Mutating a nanobody against a barstar domain protein

The target was a barstar (barnase inhibitor) domain-containing protein from Eubacteriales.

Target sequence: MIINCFYDEDMRYADIIYLPDLGFSIDDLKEDFFKWMFNKNIDHKYWIIVDGEKKACKYGVDAFIDWFNNTYLPDNKDKAYIIYENTEKWDEKDKILVF

Starting nanobody, numbered sequentially rather than by an antibody scheme: QVQLVESGGGLVQPGGSLRLSCAASGSISGIDFIGWYRQAPGKQRELVAHIIRPGYIIYADSVKGRFTISRDNAKNTVYLQMNSLKPEDTAVYYCNEIRLLDPRGSPDPDNITESWGQGTQVTVSS

Predicted complex (target, then binder):
């Protein structure tokens, strides 16, 4: 399935991604992704470290795809990927994920 | 930079409640992380709660179930409802915001900016 991903609520520019359609709720996937992303016991590469502390995360499309392919469904052959970055030419009939 | 002003601190008995407010000088809808830290005397500043821009909320384990963070984007204000207060909650509470400068950028400290309020004292004592 095709998903239009946005980094703000004005939804002007999308990162368009492919995701395997295995009956997922987009909201449930986003919740599971953020639980992984902000778990301080997990040393993923998206932590922003300030003075030795996990201060913030670079959450976004690249981290979501990496998590989906390598943590959530590592054995699935049909991988998620980015189709287009930062485009105004997105289809409102496709699914939406706002970060 | 957004200016942050806290209010609502005070003296309260154990088991009591307080509601902290953080008024921002500009729009909070675009801020990636907004919420509260606290610092007790002689201790390091610690995260209490953050709202992440898409709506995900992080709480410190010590406050889960007792504190509730919320925001009102129209008033550019973030709230911390503190219930079942304990002497261990005594601290200066700071409003904090963090912005990612480039959502497609690298995960390093140069890709964020951070702002702090001046703090509001919360004292929980019998």
């Amino acid at each position: 399935m095709i998903i239009n991903c946005f980094y703000d609520e004005d939804m002007r520019y999308a990162d368009i991604i492919y995701l395997p359609d295995l009956g997922f709720s987009i909201d449930d996937l986003k919740e599971d992704f953020f639980k992984w992303m902000f778990n301080k016991n997990i040393d993923h590469k998206y932590w922003i470290i300030v003075d030795g502390e996990k201060k913030a995360c670079k959450y976004g499309v690249d981290a979501f795809i990496d998590w989906f392919n390598n943590t959530y469904l590592p054995d699935n052959k049909d991988k998620a990927y980015i189709i287009y970055e930062n485009t105004e030419k997105w289809d409102e009939k496709d699914k939406i994920l706002v970060f | 930079q957004v200016q942050l002003v806290e209010s609502g601190g005070g003296l309260v008995q154990p088991g009591g409640s307080l509601r902290l407010s953080c008024a921002a000088s500009g729009s909070i809808s675009g801020i990636d992380f907004i919420g509260w830290y606290r610092q007790a005397p002689g201790k390091q500043r610690e995260l209490v709660a953050h709202i992440i821009r898409p709506g995900y909320i992080i709480y410190a384990d010590s406050v889960k179930g007792r504190f509730t963070i919320s925001r009102d984007n129209a008033k550019n204000t973030v709230y911390l409802q503190m219930n079942s207060l304990k002497p261990e909650d005594t601290a200066v509470y700071y409003c904090n915001e963090i912005r990612l400068l480039d959502p497609r950028g690298s995960p390093d400290p140069d890709n964020i900016t951070e702002s702090w309020g001046q703090g509001t004292q919360v004292t929980v004592s019998s």

All structures and binding outcomes described here were computed, not measured.

1. The first candidate carried P107S in CDR3, where the binder's proline rested against target Tyr46 and Lys58. Computed binding stayed about level, so the starting design remained the incumbent. Serine kept the Tyr46 contact, lost Lys58 and hydrogen-bonded to the backbone of target Lys45, while binder Pro54 gained target Lys30. These gains may have offset the lost packing.

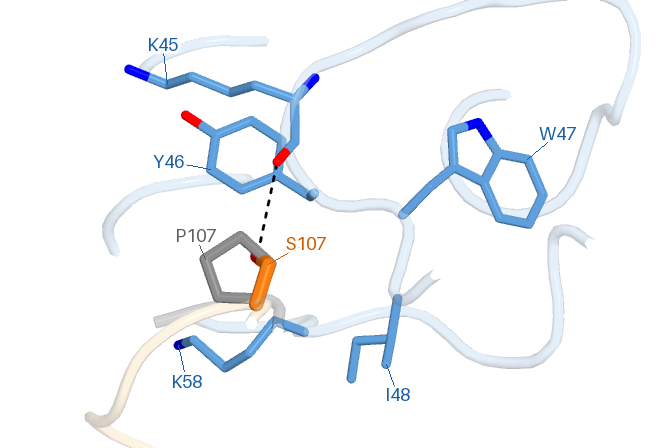
P107S beside target Lys45, Tyr46 and Lys58, with the old side chain gray, the new one orange and target residues blue. These views use one predicted model apiece and draw its polar contacts as dashes; only those that persist from model to model count as bonds in the text.

2. I58G removed a CDR2 side chain that lay against target Phe38, and G105A enlarged a CDR3 residue that only grazed target Lys58. The pair was expected to hurt badly. Gly58 made no lasting contact, Ala105 still only grazed Lys58, and binder Phe33 lost target Phe38, Ala56 and Tyr59. New contacts elsewhere apparently could not replace this hydrophobic packing.

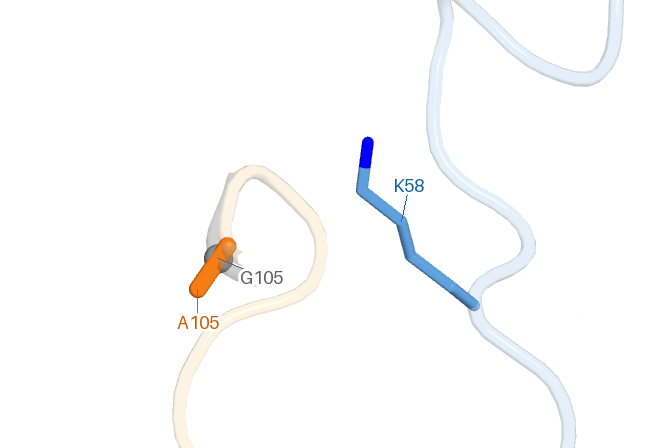
G105A beside target Lys58.

3. Y56L replaced a CDR2 tyrosine lying across the target's helical residues Glu31, Phe34, Lys35 and Phe38. With it came R104P, at a CDR3 arginine that touched target Tyr7 and Asn86 and formed a salt bridge with Asp15. Computed binding went down sharply, and the nanobody could not be placed reliably. Losing either the broad ring or the charge pair could have been responsible.

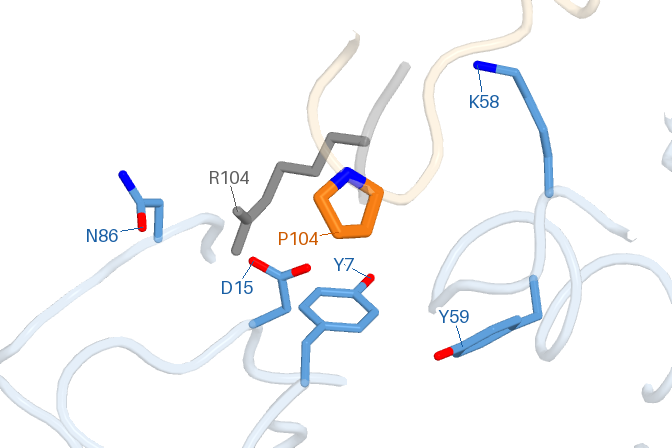
R104P with target Tyr7, Asp15 and Asn86.

4. Y56K changed the same helix-facing tyrosine, while P103S changed a CDR3 proline that met target Tyr7 and made a backbone hydrogen bond to target Lys58. This candidate was far inferior by the score. No dependable binding arrangement emerged. Lysine may have covered the helix poorly, or serine may have loosened the loop.

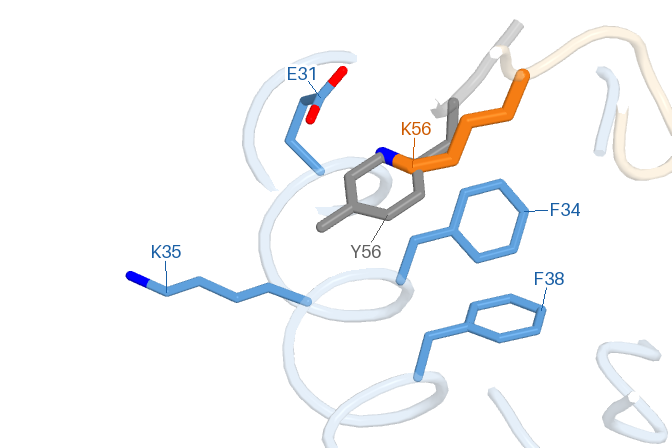
Y56K with target Glu31, Phe34, Lys35 and Phe38.

5. F33Y altered a CDR1 ring touching target Phe38, Ala56, Cys57 and Tyr59, and I52R altered a CDR2 residue touching Phe38 and Tyr59. Together they were predicted to be harmless but no improvement, and the incumbent stayed. Tyr33 held no steady contact, Arg52 kept only Phe38, and binder Arg53 lost its hydrogen bond to target Tyr7. New packing of binder Leu100 on target Lys58 and binder Ile112 on target Ala56 may have compensated.

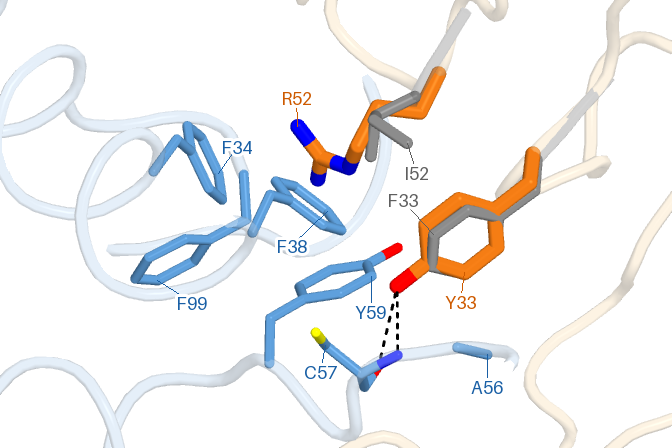
F33Y and I52R with target Phe38, Ala56, Cys57 and Tyr59.

6. P103D and G105K put charges into CDR3, replacing the proline that engaged target Tyr7 and Lys58 and the glycine that skimmed Lys58. Computed binding dropped steeply. Asp103 sat near target Asp8, and binder Glu114 near target Asp51, suggesting repulsion between negative charges. Lys105 hardly reached Tyr7, and CDR2 lost some of its packing.

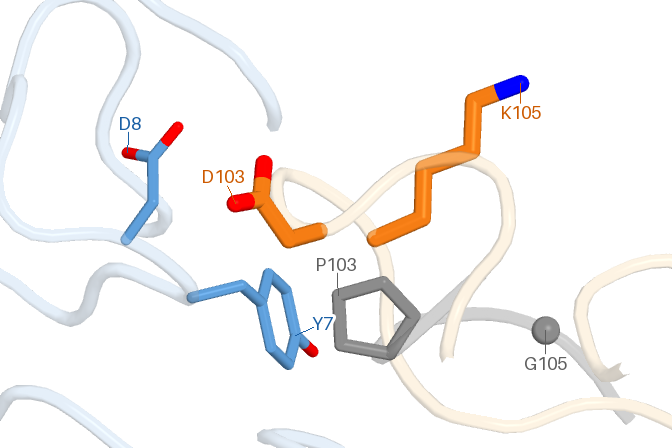
P103D and G105K near target Tyr7 and Asp8, with the old binder laid onto the new pose.

7. L100F changed a CDR3 leucine that leaned on target Tyr59. Computed binding went up, and this candidate became the incumbent. Phenylalanine kept Tyr59 and also reached target Ile48 and Lys58. The larger, flat ring probably filled the space between them better, since even lysine offers a hydrocarbon stem to pack against.

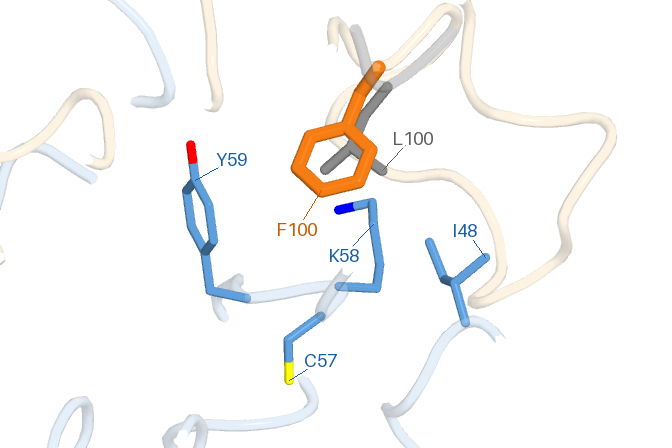
L100F with target Ile48, Lys58 and Tyr59.

8. With Phe100 carried forward, P54V replaced a CDR2 proline touching target Phe34, Tyr59 and Phe99, and P107L replaced the one against target Tyr46 and Lys58. The combination was predicted to be very harmful. The modelled complex was too uncertain to show contacts. Branched side chains may have fitted poorly at one or both sites.

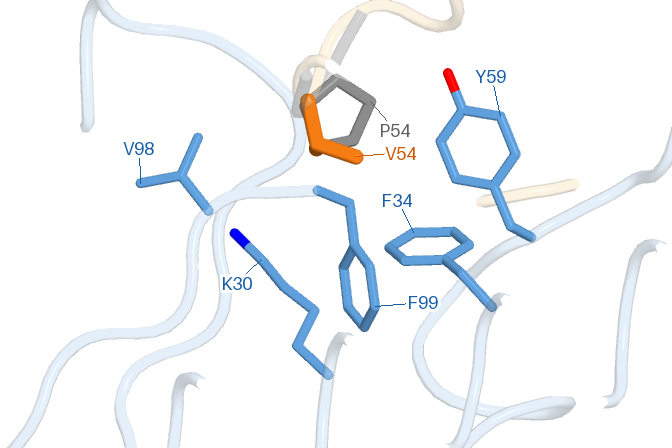
P54V with target Phe34, Tyr59 and Phe99.

9. G105T alone changed the CDR3 glycine that brushed target Lys58. It was expected to hurt severely. Threonine scarcely met target Tyr7, and neighboring binder Arg104 lost a hydrogen bond it had made to target Asn86 in the incumbent. Glycine may permit a backbone turn that other residues resist, which would also fit the candidates carrying alanine or lysine here.

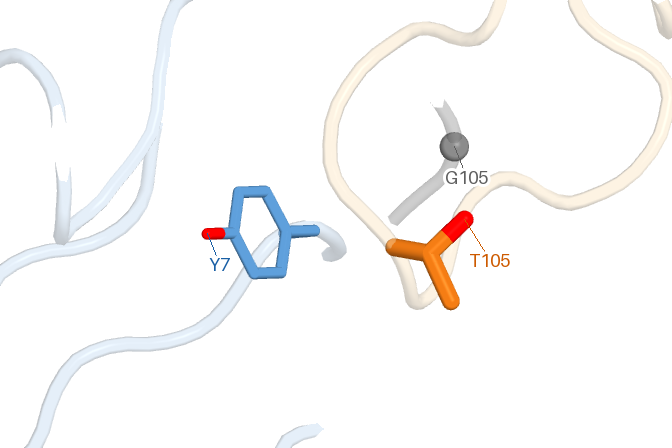
G105T near target Tyr7, with the old binder laid onto the new pose.

10. R53K replaced a CDR2 arginine hydrogen-bonded to the backbone of target Tyr7 and Phe99, and P103L replaced the proline at target Tyr7 and Lys58. By the score, the result was far inferior to the incumbent, and its placement was unreliable. Lysine keeps arginine's charge but not its flat array of hydrogen-bond donors, though losing the proline could equally have mattered.

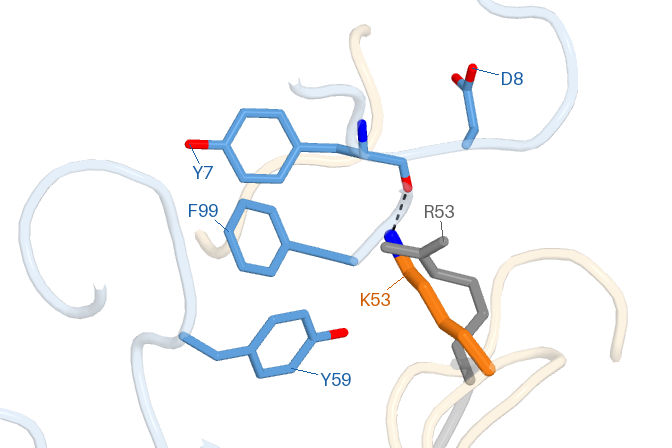
R53K with target Tyr7, Asp8, Tyr59 and Phe99.

11. P54S and P107A replaced the CDR2 proline against target Phe34, Tyr59 and Phe99 and the CDR3 proline against target Tyr46 and Lys58. The pair was predicted to be helpful and joined L100F in the incumbent. Ser54 kept only Phe34, and Ala107 only Tyr46. However, binder Ile52 gained target Phe34, binder Glu114 packed against target Lys55, and binder Asp32 switched to a backbone hydrogen bond with Tyr59. Small, less rigid residues may have let the loops settle, although neither mutation could be credited alone.

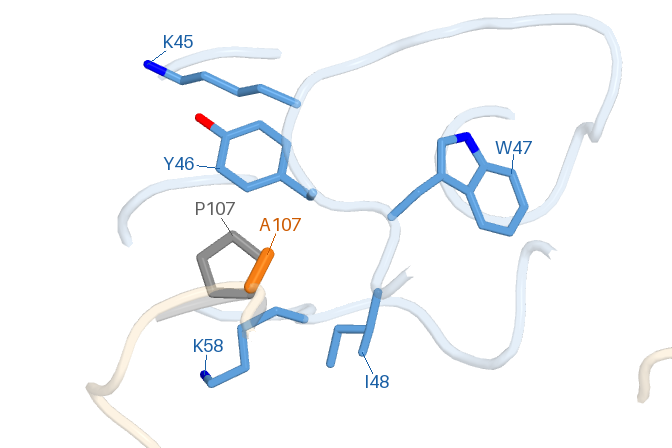
P107A with target Lys45, Tyr46 and Lys58.

12. S54Y changed the newly installed serine, which touched target Phe34. Computed binding went down, and serine stayed. Tyrosine reached target Lys30, Val98 and Phe99 instead, while binder Ile52 lost Phe34 and binder Tyr56 lost target Lys35. The bulky ring seemingly made its contacts at the expense of its neighbors.

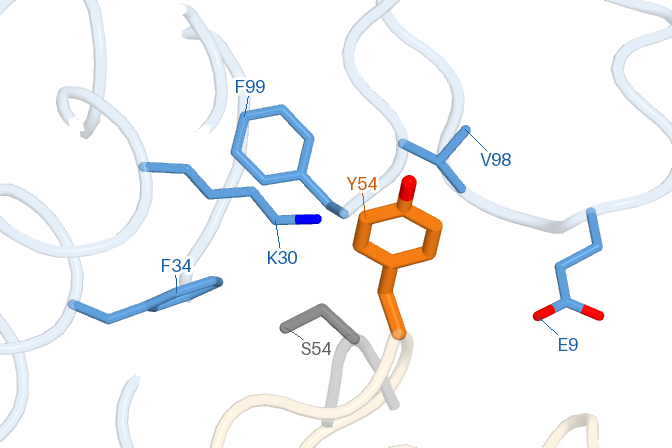
S54Y with target Lys30, Phe34, Val98 and Phe99.

13. I98R and I112E replaced CDR3 isoleucines resting on target Lys55 and Ile48, respectively. They were expected to hurt greatly, and no trustworthy complex resulted. Plausibly, arginine brought a positive charge too close to Lys55, or glutamate was ill suited to the nonpolar Ile48.

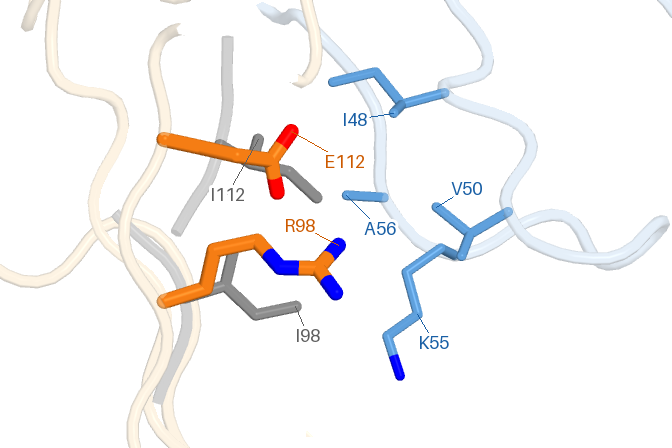
I98R and I112E near target Ile48 and Lys55, with the variant laid onto the earlier design's pose.

14. I52L changed the CDR2 isoleucine now touching target Phe34, Phe38 and Tyr59, and D108Y changed a CDR3 aspartate at the fringe of target Ile48. This candidate was much inferior by the score. Both new residues kept their predecessors' contacts, while binder Ser54 gained target Phe99 and binder Tyr56 lost target Lys35. These modest shifts did not explain so large a drop.

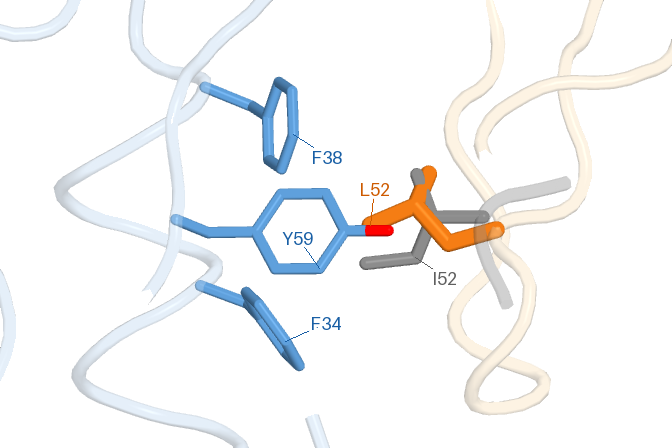
I52L with target Phe34, Phe38 and Tyr59.

15. I52S and S54G shortened CDR2 residues that both touched target Phe34, with Ile52 also meeting target Phe38 and Tyr59. Computed binding fell a long way. Ser52 retained only Phe38, and Gly54 had no stable partner. Binder Asp32 lost its bond to Tyr59, and binder Tyr56 lost target Glu31. Despite new contacts elsewhere, the target's aromatic patch was probably left too poorly covered.

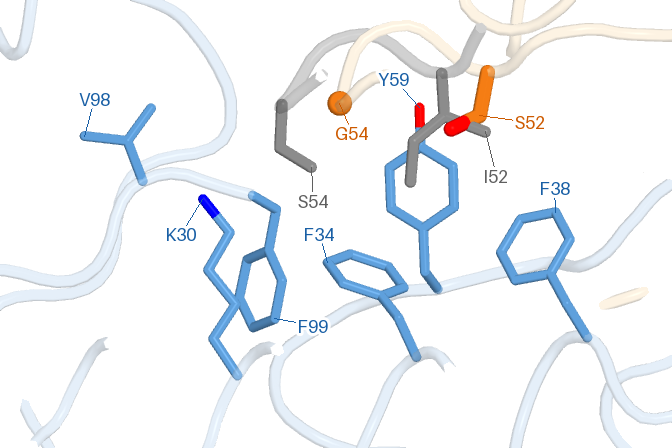
I52S and S54G with target Phe34, Phe38 and Tyr59.

16. I52V trimmed one carbon from the isoleucine against target Phe34, Phe38 and Tyr59. It was predicted to be neutral, and the incumbent stood. Valine gave up Phe34 but held the other rings, and binder Asp32 exchanged its backbone bond to Tyr59 for another hydrogen bond there. The similar branched shape apparently preserved enough packing.

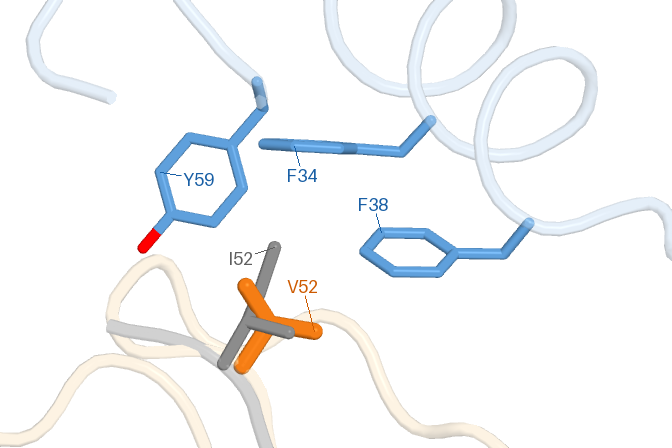
I52V with target Phe34, Phe38 and Tyr59.

The best design carried L100F, P54S and P107A, and was far superior to the start by the score: QVQLVESGGGLVQPGGSLRLSCAASGSISGIDFIGWYRQAPGKQRELVAHIIRSGYIIYADSVKGRFTISRDNAKNTVYLQMNSLKPEDTAVYYCNEIRFLDPRGSADPDNITESWGQGTQVTVSS

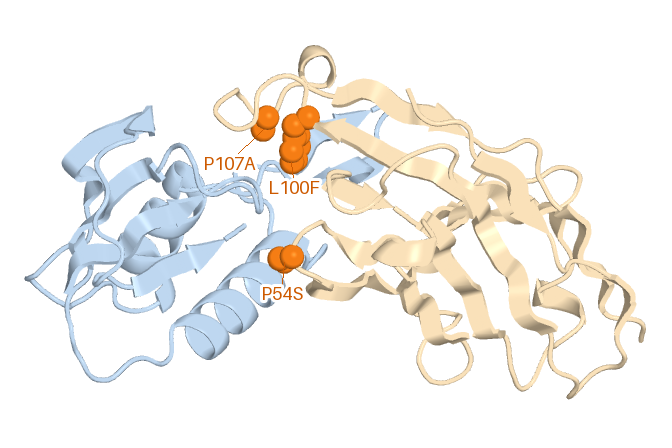
The final complex, with the target pale blue, the binder pale orange and the side chains changed by P54S, L100F and P107A as orange spheres.

Against this target, the predictions favored covering its aromatic Phe34, Phe38 and Tyr59 with the binder's hydrophobic Phe33, Ile52, Tyr56 and Ile58, with some latitude at positions 33 and 52. The clearest single gain came from phenylalanine at binder position 100, spanning target Ile48, Lys58 and Tyr59. The best design also kept nonpolar Ile98 and Ile112, Arg53 for bonding to the target backbone, and salt bridges from Arg104 and Glu114 to target Asp15 and Lys55.

For loop shape, the predictions favored keeping binder Gly105 and probably Pro103, and pairing a small serine at 54 with alanine at 107. They disfavored tyrosine at 54. On the less certain evidence of paired mutations, they also disfavored stripping side chains from CDR2, charging positions 98 and 112, and placing an acid near target Asp8.